Interviewer: The target is a type II toxin-antitoxin system RelE/ParE family toxin from Bacillota.

Target sequence: MRYSVSVSDLAYEQYDKFLDYIYHTLLNPQAADSLMQDFDATIGILGMQAESFGYCKSEHLRKQGFHKIHFKRHRYLFVYRVKQDSVIVEGMYHELQDYENAIG

Starting minibinder sequence: NQQKKESEKFLKKMGAMLAQRVKVGEERIRASGLSEEEAEKKIEALKEKAQKKMQKLLATFKAQQ

The two are predicted to dock like this:
């Protein structure tokens, strides 16, 4: 493992809200479980190769070092930063959200 | 029925996930250089948040039976 990955309180709140929606509103515990697997897999990828994924598109986020990584199975992504051997997942968003304007 | 079984499986996994999140958070808080009193306060808040989350999920599951 090349990076120590941590998840911010905001990112956990966003994750929990997505899981709550899938479970309570969509009544789809199988999809909620699949998202949990995809979340854990994406954290694992960041622990190995966090600097292999591109920056956010907007210049101000790019200059602040914000990267993004898309989930493999579900239409979600992390926005994160790398400091030496540490990765901080700053947020979790759906791909259809205007997430670059929601950051910060 | 099938929906109930899938919900029980999800809730079990949520319990395991929340327990792991607390374990990792507790380890991070204890390594952070905080005083013992400050660390214990943060750890208690972390555990309480996870417990309330799980209790809410279980209450909703029971109400749907």
């Amino acid at each position: 493992m090349r990076y120590s990955v941590s998840v911010s309180d905001l990112a956990y709140e966003q994750y929990d809200k997505f899981l709550d929606y899938i479970y309570h509103t969509l009544l789809n515990p199988q999809a909620a479980d699949s998202l949990m697997q995809d979340f854990d897999a994406t954290i694992g990828i960041l622990g190995m190769q966090a600097e292999s994924f591109g920056y956010c598109k907007s210049e101000h986020l790019r200059k602040q070092g914000f990267h993004k990584i898309h989930f493999k199975r579900h239409r979600y992504l992390f926005v994160y930063r790398v400091k030496q051997d540490s990765v901080i997942v700053e947020g979790m968003y759906h791909e259809l959200q205007d997430y670059e304007n929601a950051i910060g | 029925n099938q929906q109930k079984k899938e919900s029980e499986k999800f809730l079990k996994k949520m319990g395991a996930m929340l327990a792991q999140r607390v374990k990792v958070g507790e380890e991070r808080i204890r390594a952070s250089g905080l005083s013992e009193e400050e660390a214990e306060k943060k750890i208690e808040a972390l555990k309480e948040k996870a417990q309330k989350k799980m209790q809410k999920l279980l209450a909703t599951f029971k109400a749907q039976q």

Designer: All the structures and binding outcomes discussed here are computed predictions, not measurements.

Interviewer: The first round is T60N, in the binder's second helix, where threonine rests against target H24. What happens?

Designer: Predicted binding is essentially unchanged. Asparagine also rests against H24, so it seems an adequate stand-in, although binder K49 loses its salt bridge to target E13. The starting design remains the parent sequence.

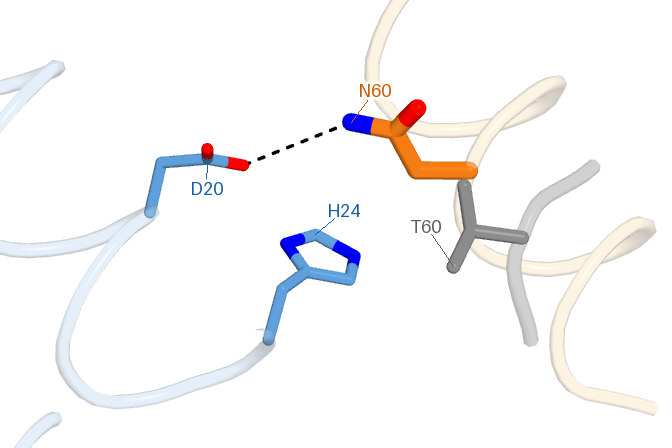
T60N is shown near target D20 and H24, with the old side chain gray, the new one orange and target residues blue. Dashes in these pictures mark polar contacts in a single prediction; the text follows the consensus of the predictions, so the two can differ.

Interviewer: In the first helix, binder K13 forms a salt bridge with target D33 and touches M36. What does K13Y do?

Designer: It is predicted to impair binding, and lysine stays. The variant cannot be placed reliably on the target, but removing a positive charge beside an aspartate is a plausible cost.

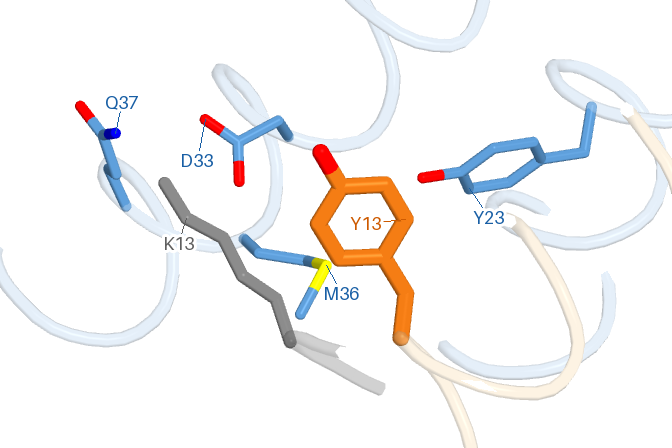
K13Y is shown with target Y23, D33, M36 and Q37.

Interviewer: How about E6Y, where the first helix meets target P29?

Designer: The computed effect is neutral, so it is not kept. Tyrosine retains P29 and reaches target Q30, while the binder's K49 salt bridge disappears. Covering more surface here apparently brings no net benefit.

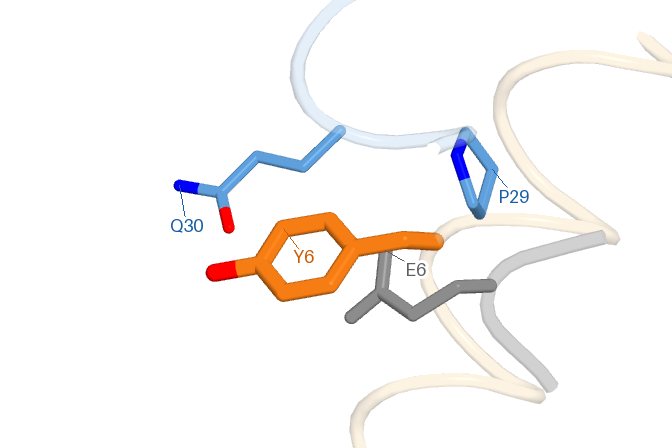
E6Y appears beside target P29 and Q30.

Interviewer: Back at the threonine against target H24, what comes of T60S?

Designer: Predicted binding holds level, and threonine stays. Serine hydrogen-bonds to H24, and binder S7 to target Y23. However, binder Q3 loses its hydrogen bond and K49 its salt bridge, so the gains and losses may cancel.

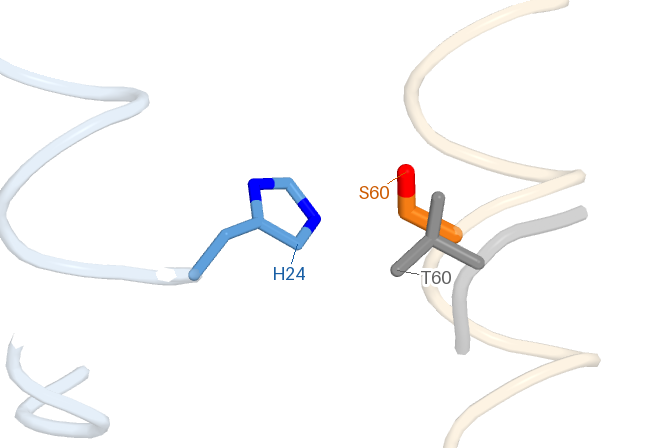
T60S is drawn next to target H24.

Interviewer: That Q3 hydrogen bond links the first helix to the backbone of target L27. What about Q3E?

Designer: It makes no appreciable computed difference and is left behind. Glutamate finds no lasting partner, and the contacts from binder E6 to target P29 and binder K13 to target M36 lapse. This suggests that the tip of the helix contributes little.

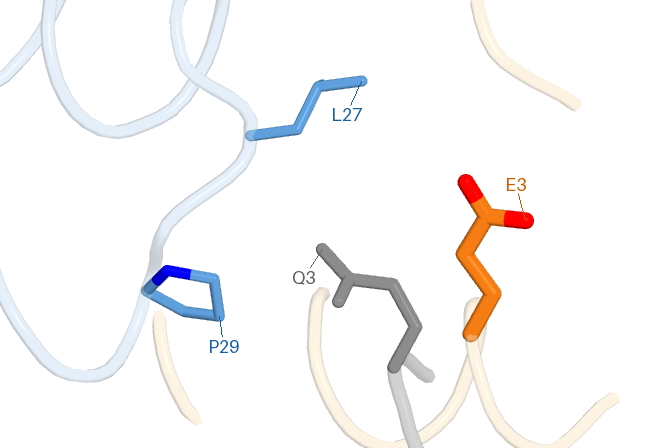
Q3E is shown with target L27 and P29.

Interviewer: In the second helix, binder L57 leans on target Y23. How does L57H fare?

Designer: About as well as the parent sequence in the predictions, so leucine remains. Histidine lies against target H24 instead and hydrogen-bonds to it, probably trading one interaction for another of similar worth.

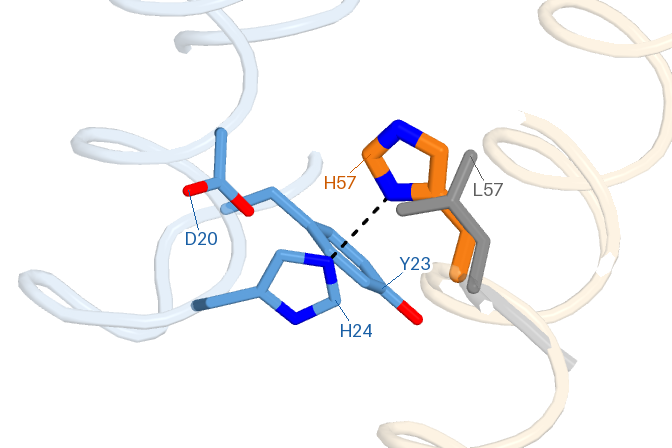
L57H appears with target D20, Y23 and H24.

Interviewer: Binder R21, in the first helix, touches target Y12 and pairs with the charge of D16. What follows from R21F?

Designer: Modelled binding hardly moves, and arginine stays. Phenylalanine keeps the Y12 contact, but the D16 salt bridge goes, as does that of binder K49. Binder E6 and K9 gain contacts with target Q30 and D33 respectively, though E6 also nears D33's like charge. The D16 pairing looks dispensable here.

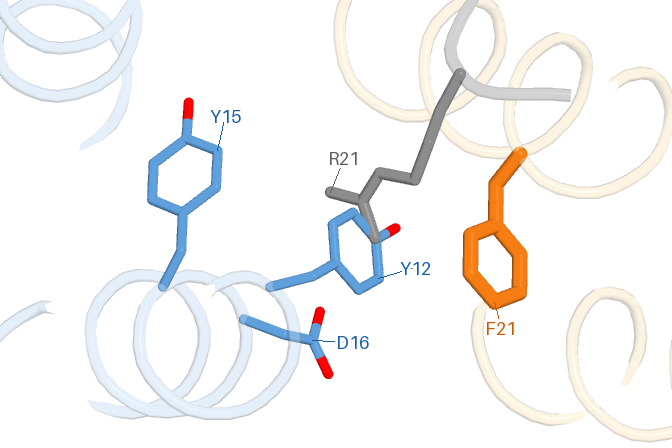
R21F is drawn with target Y12, Y15 and D16.

Interviewer: What about K13R, replacing the lysine that contacts target D33 and M36?

Designer: This is predicted to improve binding greatly, and it enters the parent sequence. Arginine preserves the salt bridge and the M36 contact while extending to target Q37. Binder E6 gains target Q30 and binder F10 gains D33, although binder K49 and T60 lose their partners. Arginine's broad, flat charged group probably covers this part of the target helix better while still satisfying the aspartate.

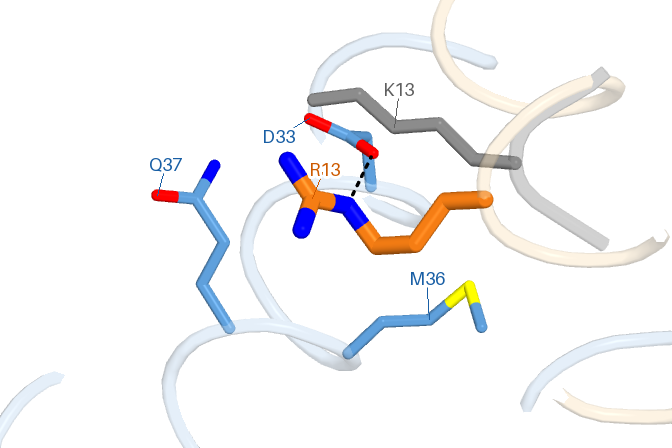
K13R is shown against target D33, M36 and Q37.

Interviewer: With that arginine touching target D33, M36 and Q37, what does R13P do?

Designer: It is computed to be strongly unfavorable, so arginine is retained. No dependable bound arrangement emerges. Proline has neither the charge nor the reach, and it cannot donate a backbone hydrogen bond, so it likely disturbs the helix too.

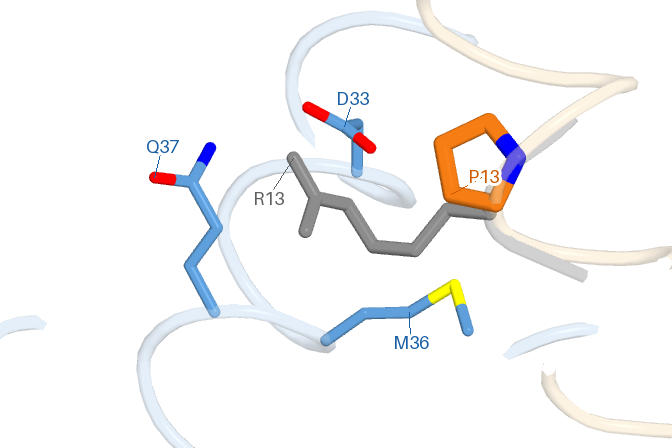
R13P is overlaid on the parent sequence's pose, beside target D33, M36 and Q37.

Interviewer: Near the end of the second helix, binder Q64 only grazes target L27. Does Q64R change anything?

Designer: Predicted binding stays much the same, and the substitution is not adopted. Arginine lies against L27 and hydrogen-bonds to the backbone of target Y23 and H24, while binder T60 regains H24. Pinning down a flexible side chain at a helix end may cost what those contacts earn.

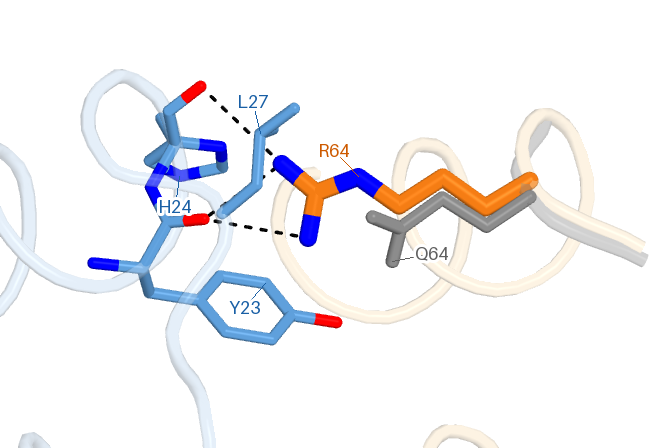
Q64R appears near target Y23, H24 and L27.

Interviewer: Binder K53, also in the second helix, sits against target D16 and forms a salt bridge with D20. How does K53I turn out?

Designer: It is computed to be favorable and joins K13R in the parent sequence. Isoleucine still contacts D16, and binder K56 takes over the D20 salt bridge. Binder M14 gains contact with target L19, while binder L57 gains target H24 but loses a backbone hydrogen bond to Y23. A branched nonpolar side chain may seat the helix better when a neighbor can supply the charge.

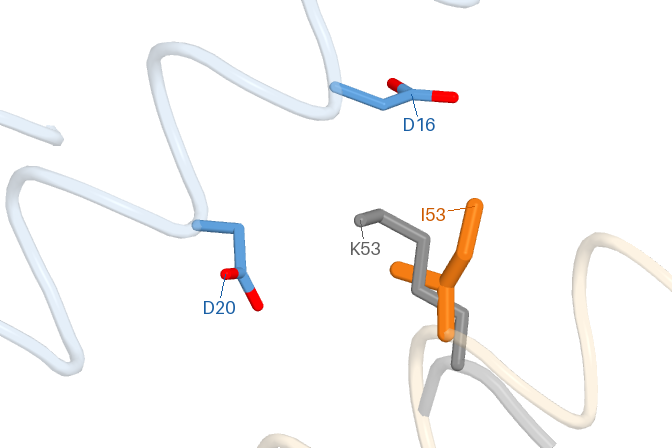
K53I is drawn with target D16 and D20.

Interviewer: Binder T60 now touches target Y23 and H24 and hydrogen-bonds to the histidine. What happens with T60Q?

Designer: Glutamine is predicted to impair binding, so threonine stays. It makes the same interactions, which leaves the result unexplained by the contacts.

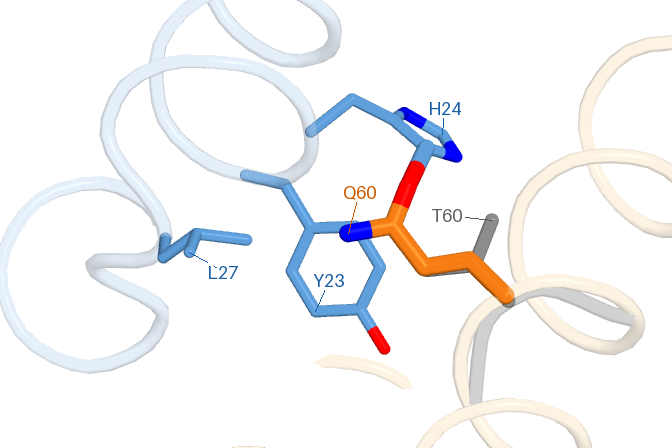
T60Q is shown beside target Y23, H24 and L27.

Interviewer: And M17R, where a methionine of the first helix meets target M36?

Designer: That substitution is computed to be unfavorable and is dropped. Arginine keeps M36 and adds a salt bridge to target D40. The new pairing may not repay the cost of drawing a charged group out of water beside a nonpolar patch.

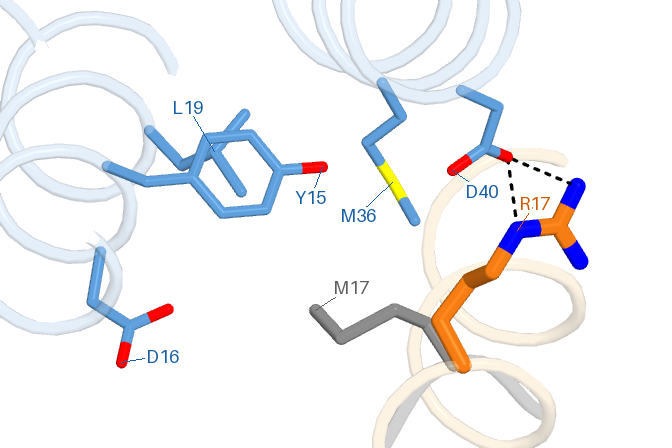
M17R appears among target Y15, D16, L19, M36 and D40.

Interviewer: Binder I53 rests on target D16. What is the effect of I53A?

Designer: It is predicted to impair binding severely, and isoleucine remains. Alanine makes no persistent target contact, and new contacts from binder F10 to target L19 and binder M17 to target Y15 do not compensate. Both lysine and isoleucine reach D16, so this position seems to need enough bulk to span the gap.

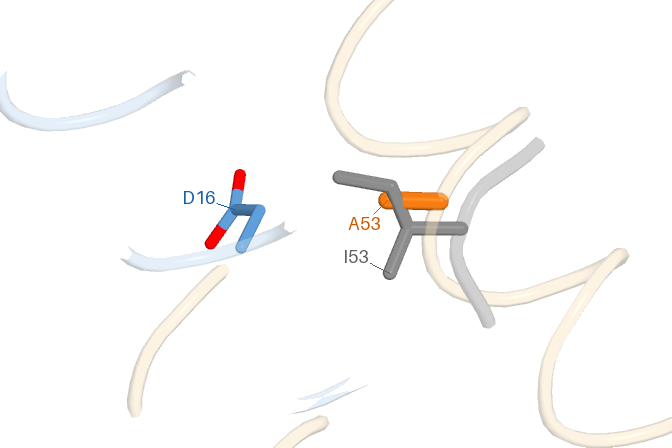
I53A is drawn opposite target D16.

Interviewer: In the first helix, binder F10 nestles among target Y23, A32, D33 and M36. What about F10Y?

Designer: The prediction is a tie, so phenylalanine stays. Tyrosine touches the same residues, suggesting that the shared ring does the work. Binder K9 trades simple contact with D33 for a salt bridge, while binder S7 and R13 lose target P29 and Q37 respectively.

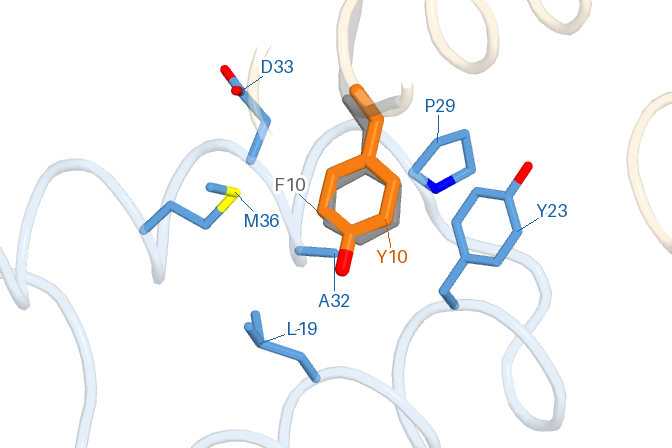
F10Y is shown with target L19, Y23, P29, A32, D33 and M36.

Interviewer: Binder L57 now lies against both target Y23 and H24. How does L57Y compare?

Designer: Tyrosine is predicted to improve binding and is carried into the parent sequence. It keeps both contacts and hydrogen-bonds to the backbone of target D20, although binder M14 loses target L19. Its ring probably fits against the target's rings while the hydroxyl reaches the backbone, something the shorter histidine does not achieve in the earlier parent sequence.

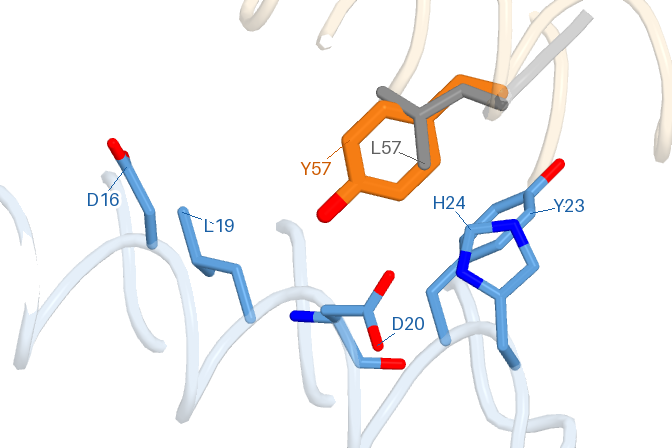
L57Y appears with target D16, L19, D20, Y23 and H24.

Interviewer: Which design ranks highest overall?

Designer: The one carrying K13R+K53I+L57Y, which is predicted to bind far better than the starting design, with a confidently modelled interface.

Its sequence is: NQQKKESEKFLKRMGAMLAQRVKVGEERIRASGLSEEEAEKKIEALKEKAQKIMQKYLATFKAQQ

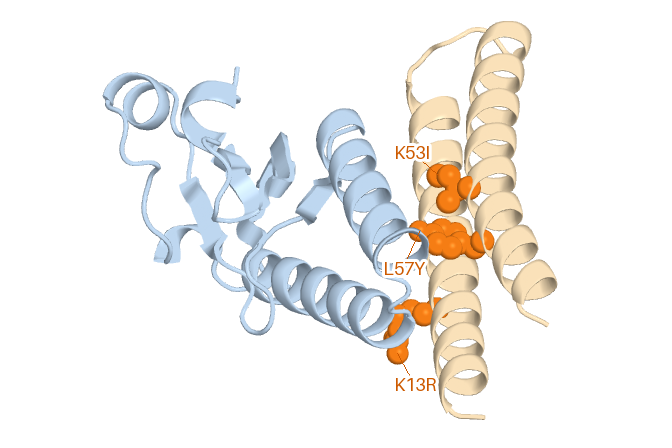
The whole complex is shown with the target pale blue, the binder pale orange and the side chains of K13R+K53I+L57Y as orange spheres.

Interviewer: So what does this target want from a binder?

Designer: On the binder's first helix, the predictions favor arginine at 13, pairing with target D33 and reaching M36 and Q37. Beside it, either phenylalanine or tyrosine serves at 10, and methionines at 14 and 17 cover target M36, though no alternative is examined at 14.

On the second helix, they favor a bulky nonpolar residue such as isoleucine at 53, against target D16, with binder K56 supplying the charge for target D20. Tyrosine at 57 combines contact with target Y23 and H24 with a hydrogen bond to the target backbone.

Binder positions 3, 6, 21 and 64 tolerate the substitutions tried, without predicted gain. The predictions argue against tyrosine and especially proline at 13, arginine at 17, alanine at 53 and glutamine at 60. They favor side chains that fit at 13, 53 and 57 over simply adding hydrogen bonds or salt bridges elsewhere.